The target was the ascorbate-specific PTS system EIIA component from Halanaerobiales.

Target sequence: MISEYLTKDNINLGFKAENWEAAIKKSGSILEANDLIEPEYIDAMIEMVKDKGAYIVITPGLALPHARPEKGAKKNGLSLLTLKEPVEFGHSKNDPVKVVISFCAADDSTHTQMLSELAEFLKDKKNVNYIKEVGSKKELLSYFENYDRGGESNEDLDSMRSRTGQQSYS

Starting nanobody, numbered sequentially along the chain: QVQLQESGGGLVQAGGSLRLSCAASGSGIHLKMLGWYRQAPGKEREFVAAILRDVFTFYADSVKGRFTISRDNAKNTVYLQMNSLKPEDTAVYYCAVIDFADLRAKYWGQGTQVTVSS

Folding the sequences together gives this model.
């Protein structure tokens, strides 16, 4: 559940980054400040981009930095960073980046599960666009909580019975 | 334990097309990133393409625009559609479980030979 990894302490909105390396350093510093990683994990995330290019920019406007658990991950977690000005990471189609979600996991199975949950969330462009434009941490946190409860539209329609004392749902 | 079974290799003339399949099984296989590597004679294995879930795709520069990876989650099968084939595409193609964090294969299939004649 993605919302389990997010608090106001894991979110920074509107950060001014000079370049992609500074954006990853900031996103990783949030993980470090919450005692989720060792500093070497930040270096590992940056080294992968230098070595393999901007493959972590997996959809238009969003980068998903991460590294192997043994590269200094202490606990499971996310940081969510939005950038004041979009930044080029070097991806031929998905640049520029405005959202940086770094994640870490303490072991391989949790790493695979977190990546899969993030990918499922991020494949819907509405979710990415919402994060790009969100104005407050409170709204962002509520958005993720609602997503983890199975979304807002189809299930919410089934539960819109309240004034008549009806139906329910889920 | 992961099992990967490639099929669809063969001989094809330059400019032709071929479709590779990989039947994948194992605990949690639908959550794992899958893809293809290839090894030409006398060369090291190289990354070709990968797919995360059924949506996010990644390609080596040498195959962009010619190759398409896709995934059928219901069948746990990954496909590589190879169009506009060149003699340089001649290789053994391996299905693999790929680690997104370093783009390295963790498990391999047996491989299927693709030969492109000029």
């Amino acid at each position: 559940m993605i919302s389990e990894y997010l608090t106001k302490d894991n979110i920074n909105l509107g950060f001014k980054a000079e370049n992609w390396e500074a954006a990853i350093k900031k996103s990783g510093s949030i993980l470090e400040a919450n005692d989720l990683i060792e500093p070497e994990y930040i270096d590992a995330m940056i080294e992968m981009v230098k070595d393999k290019g901007a493959y972590i920019v997996i959809t238009p406007g969003l980068a998903l930095p991460h590294a192997r658990p043994e590269k200094g991950a202490k606990k499971n977690g996310l940081s969510l960073l939005t950038l004041k000005e979009p930044v080029e990471f070097g991806h031929s189609k998905n640049d520029p980046v405005k959202v940086v979600i770094s994640f870490c996991a303490a072991d391989d199975s949790t790493h695979t599960q977190m990546l899969s949950e993030l990918a499922e969330f991020l494949k819907d462009k509405k979710n990415v666009n919402y994060i790009k434009e969100v104005g407050s941490k409170k709204e962002l946190l509520s958005y993720f909580e609602n997503y983890d409860r199975g979304g807002e539209s189809n299930e919410d329609l089934d539960s819109m019975r309240s004034r008549t004392g009806q139906q329910s749902y889920s | 334990q992961v099992q990967l079974q490639e099929s669809g290799g063969g001989l094809v003339q330059a400019g032709g097309s071929l479709r590779l399949s990989c039947a994948a099984s194992g605990s949690g296989i639908h959550l794992k990133m899958l893809g293809w590597y290839r090894q030409a004679p006398g060369k090291e294995r190289e990354f070709v393409a990968a797919i995360l879930r059924d949506v996010f795709t990644f390609y080596a520069d040498s195959v962009k625009g010619r190759f398409t990876i896709s995934r059928d989650n219901a069948k746990n099968t990954v496909y590589l559609q190879m169009n506009s084939l060149k003699p340089e595409d001649t290789a053994v193609y391996y299905c693999a479980v790929i680690d997104f964090a370093d783009l390295r294969a963790k498990y391999w299939g047996q491989g299927t030979q693709v030969t492109v004649s000029s």

All structures and outcomes below were computed, and no affinity was measured.

The first candidate, Leu31Phe/Arg53Glu/Phe56Leu/Ala101Leu, greatly underperformed the starting design in silico. In CDR2, Glu53 replaced a salt bridge to target Glu120 with a likely repulsion, and Leu56 lost the phenylalanine's contacts with target Leu122 and Lys123. In CDR3, Leu101 lost the backbone hydrogen bonds that alanine made to target Tyr55 and His66.

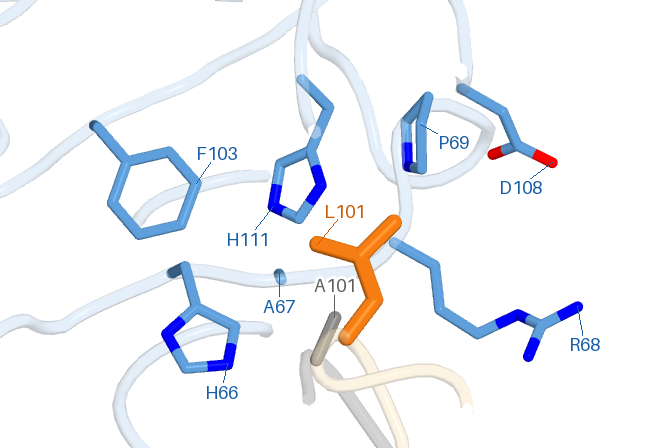
Ala101Leu near target His66, Pro69 and His111, with the old side chain gray, the new one orange and target residues blue. Throughout, dashed lines are the polar contacts of just the one model drawn; the description keeps to bonds found in a majority of the models.

Leu52Val/Arg53Lys/Phe56Leu/Phe100Pro was predicted to impair binding severely. The nanobody shifted, and its salt bridges to target Glu120 and Lys123 disappeared. Proline, which has neither an aromatic ring nor a backbone NH, gave up Phe100's contacts with target Tyr55 and Ile58.

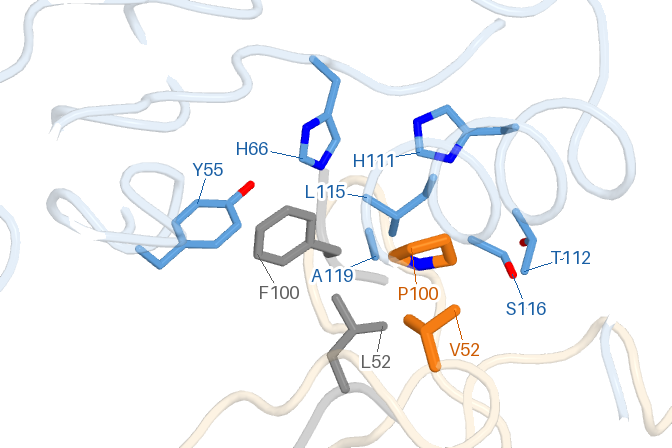
Phe100Pro and Leu52Val with target Tyr55, His66, Leu115 and Ala119.

Leu31Arg/Phe58His/Arg104Glu underperformed in silico. Binder residue 58 moved from target Ile58 to Tyr55, while Glu104 gained a salt bridge to target Lys52 and Arg31 kept the contact with target Ser116. These contacts did not clearly explain the decline.

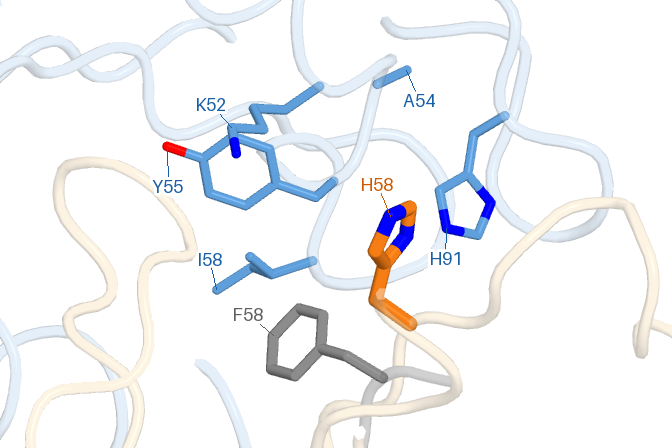
Phe58His beside target Tyr55 and Ile58.

For Phe56Leu/Asp99Glu/Phe100Asp, binding was predicted to be greatly impaired. No reliable binding position emerged. Aspartate at binder position 100 would put a charge where a ring had lain against target Tyr55, Ile58 and Leu115, a plausible penalty on top of the smaller residue 56.

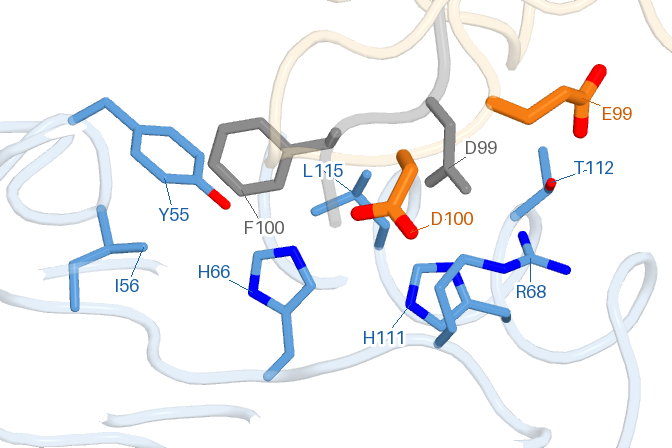
Phe100Asp and Asp99Glu overlaid on the lead's pose, near target Tyr55, His66 and Arg68.

Leu31Phe/Leu52Ile/Arg53Gly left predicted binding essentially unchanged, and the starting design remained the current lead. Phe31 still met target Ser116, and Ile52 still met target Leu115. Gly53 abandoned the arginine's contacts, including the salt bridge to target Glu120, suggesting that they were dispensable in this combination.

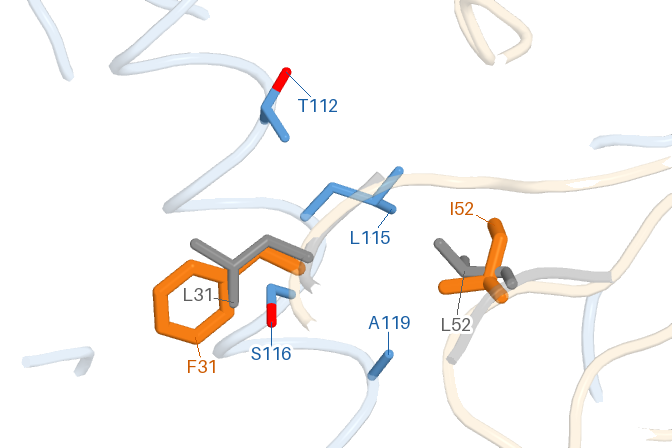
Leu31Phe and Leu52Ile near target Leu115, Ser116 and Ala119.

Leu52Ile/Phe56Leu/Phe58Glu/Asp99Trp underperformed by a wide margin in silico. Its placement was too uncertain to assign contacts. The changes removed both CDR2 rings that had covered target Ile58, along with the carboxylate that had paired with target Arg68.

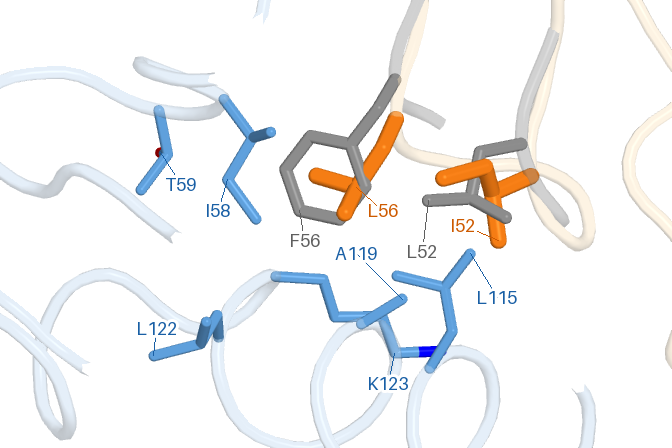
Phe56Leu and Leu52Ile with target Ile58, Leu115, Ala119 and Leu122.

A large impairment of binding was predicted for Arg53Ala/Phe58Pro/Phe100Tyr/Leu103Gly. Again, the complex could not be modelled dependably. Gly103 had no side chain to rest against target Tyr55, and Pro58 may have distorted the binder's backbone, so the tyrosine could not be judged separately.

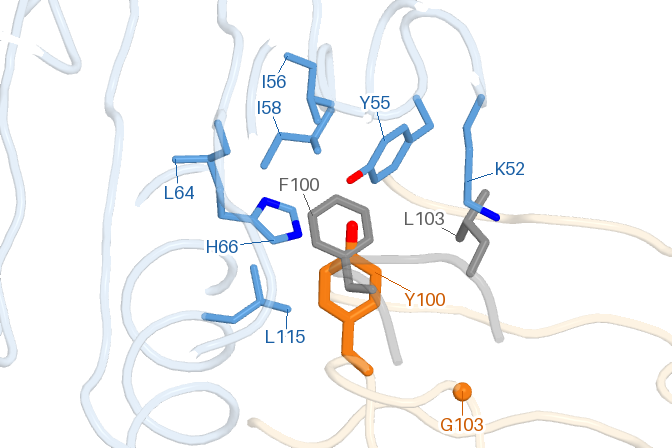
Phe100Tyr and Leu103Gly near target Tyr55, Ile58 and His66.

Phe56Leu/Leu103Gln/Lys106Tyr was predicted to impair binding. Tyr106 removed a positive charge near target Arg68, and Gln103 stayed against target Tyr55, but Leu56 reached only target Ala119. The binder also lost Asp54's salt bridge to target Lys123 and Phe100's backbone hydrogen bonds, consistent with loosening of both loops.

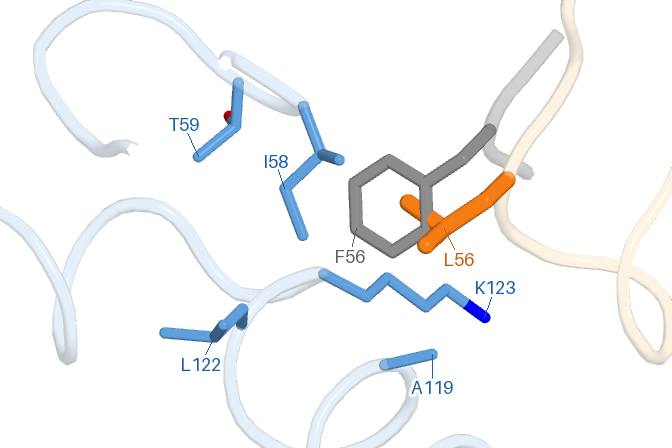
Phe56Leu among target Ile58, Ala119, Leu122 and Lys123.

Asp54Leu/Val55Ala/Phe56Ile/Leu103Asn markedly underperformed in silico, with no trustworthy pose. In the current lead, binder residues 54 to 56 all engaged target Lys123, through charge pairing or nonpolar contact. Removing the acid while shrinking its neighbours probably undermined that arrangement.

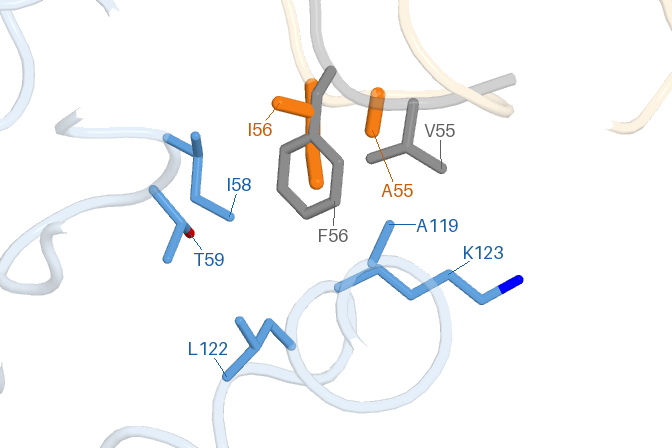
Phe56Ile and Val55Ala near target Ile58, Ala119 and Lys123.

Leu52Ile/Phe56His/Phe100Lys/Ala101His was also predicted to impair binding heavily. The nanobody had no well-defined position on the target. Polar or charged residues had replaced phenylalanines on largely hydrophobic surfaces, and His101 may have been too bulky beside target Ala67 and Arg68.

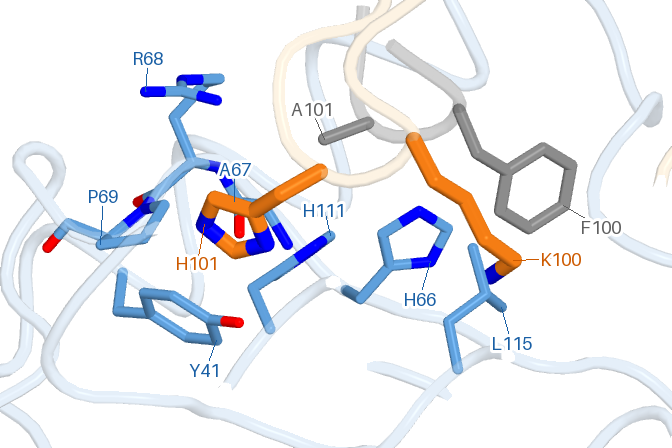
Phe100Lys and Ala101His overlaid on the lead's pose, near target His66, Arg68 and Leu115.

Arg53Leu/Phe100Ile/Leu103Trp underperformed the current lead in silico. Trp103 added contact with target Lys52, but Leu53 could not pair with target Glu120, and Ile100 no longer reached target Ile58 or His66. Backbone hydrogen bonds from binder residues 100 and 101 vanished, suggesting that hydrophobicity alone did not seat CDR3.

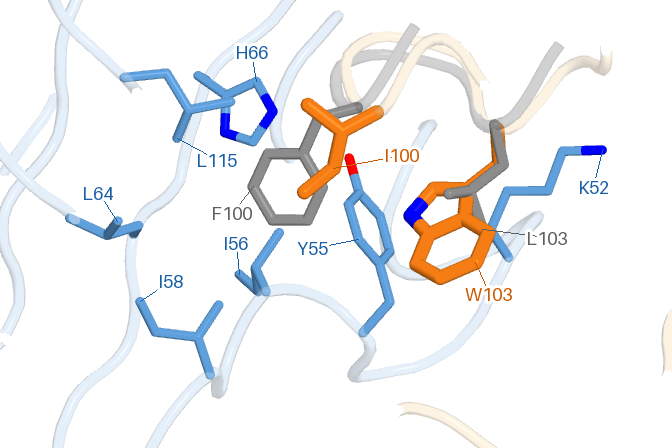
Phe100Ile and Leu103Trp with target Lys52, Tyr55, Ile58 and His66.

His30Arg/Leu31Arg/Lys32Tyr/Arg53Ser was predicted to improve binding and became the current lead. In CDR1, Arg31 hydrogen-bonded to target Gln113, and Tyr32 settled against target Thr112, which lysine had only grazed; Arg30 made no persistent contact. Ser53 exchanged the salt bridge to target Glu120 for a hydrogen bond. Fuller engagement of this polar helix face may have outweighed the loss of Phe100's backbone bond to target His66.

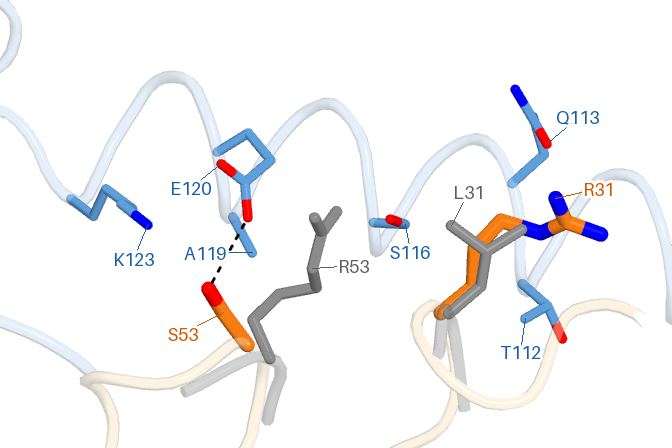
Arg53Ser and Leu31Arg along target Gln113, Ser116 and Glu120.

Met33Ala/Phe58His/Arg104Glu outperformed the new lead in silico and replaced it. His58 turned to target Tyr55, while target Lys52 gained a salt bridge with Glu104 and a hydrogen bond to Asp102's backbone. Residue 33 had no lasting target contact before or after. Since Phe58His/Arg104Glu had appeared in a candidate that underperformed, the gain may have depended on Ala33 or on the inherited changes at binder positions 30, 32 and 53.

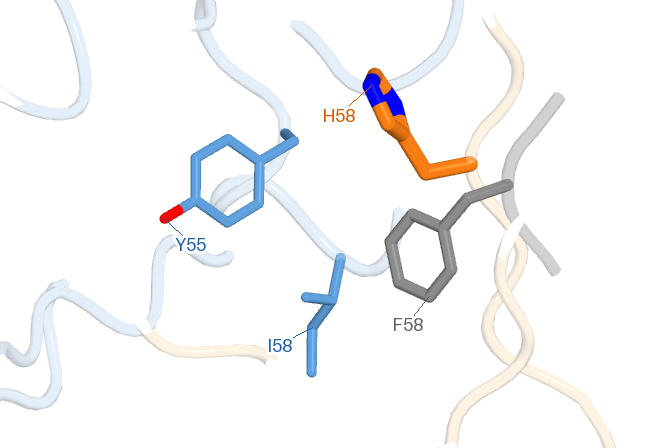
Phe58His with target Tyr55 and Ile58.

Ala101Met/Asp102Val/Leu103Lys/Lys106Tyr substantially underperformed the current lead in silico. The pose moved, with Met101 leaving target Ala67 and Arg68, Val102 losing the backbone bond to target Lys52, and both Lys103 and His58 out of contact with target Tyr55. Tyr106's new hydrogen bonds to target Arg68 and His111 apparently did not compensate.

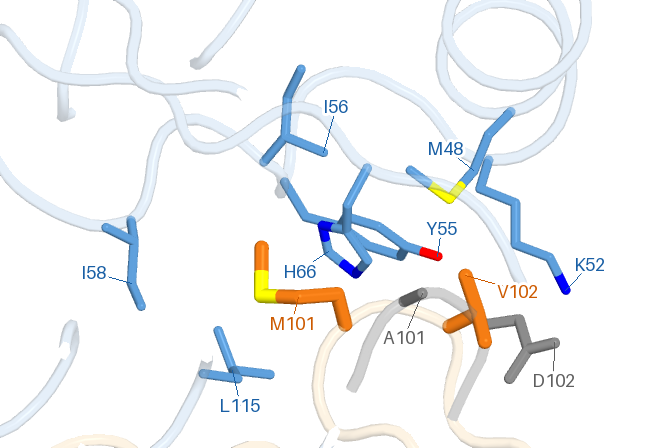
Ala101Met and Asp102Val near target Met48, Tyr55 and His66, with the previous binder overlaid on the new pose.

Asp54Glu/Phe100Trp/Glu104Asp performed about level with the current lead in silico and was not adopted. Trp100 preserved aromatic packing against target Tyr55 and Ile58, and Asp104 kept the salt bridge to target Lys52. Glu54 only brushed target Lys123, a loss perhaps offset by a new salt bridge between binder Lys106 and target Asp108.

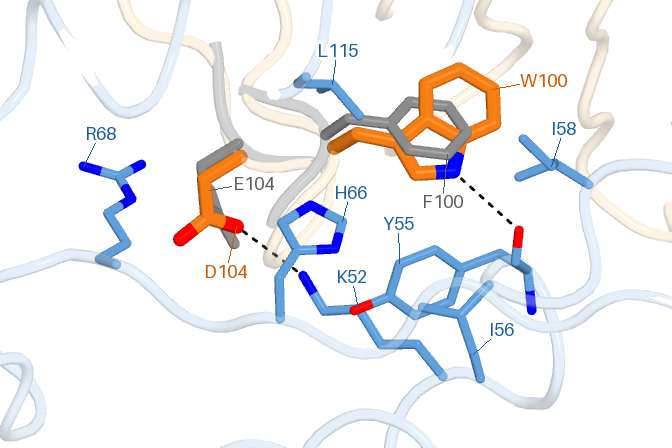
Phe100Trp and Glu104Asp near target Lys52, Tyr55, Ile58 and His66.

The best design overall carried His30Arg/Leu31Arg/Lys32Tyr/Met33Ala/Arg53Ser/Phe58His/Arg104Glu. It far outperformed the starting nanobody in silico, with a confidently predicted interface.

Final sequence: QVQLQESGGGLVQAGGSLRLSCAASGSGIRRYALGWYRQAPGKEREFVAAILSDVFTHYADSVKGRFTISRDNAKNTVYLQMNSLKPEDTAVYYCAVIDFADLEAKYWGQGTQVTVSS

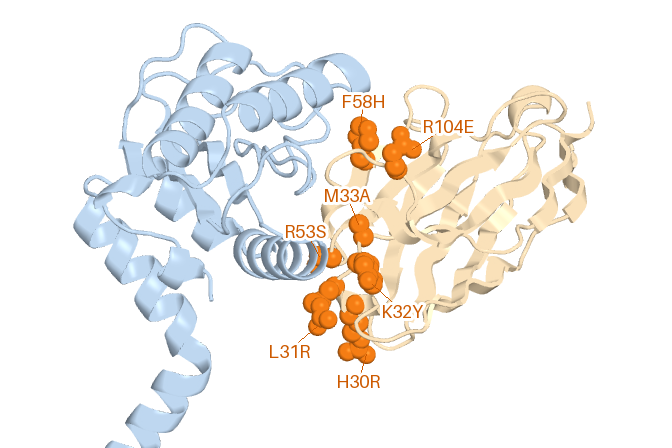
The final complex, with the target pale blue, the binder pale orange and side chains differing from the start as orange spheres.

The predictions favored a hydrophobic core, with binder Phe56 spanning target Ile58, Ala119, Leu122 and Lys123, and Leu52 against target Leu115. Binder position 100 suited a large aromatic, phenylalanine or tryptophan, against target Tyr55 and Ile58, with His58 and Leu103 also covering Tyr55. A small Ala101 accompanied close backbone bonding to target Tyr55 and His66.

Around that core, the predictions favored acids at binder positions 54, 99 and 104, facing target Lys123, Arg68 and Lys52, respectively. Binder Arg31 and Tyr32 suited target Gln113 and Thr112, while position 53 could be small. They argued against replacing Phe56, enlarging Ala101, putting a nonaromatic residue at position 100 or placing an acid opposite target Glu120. Because changes were always tested together, these preferences remained inferences from combinations.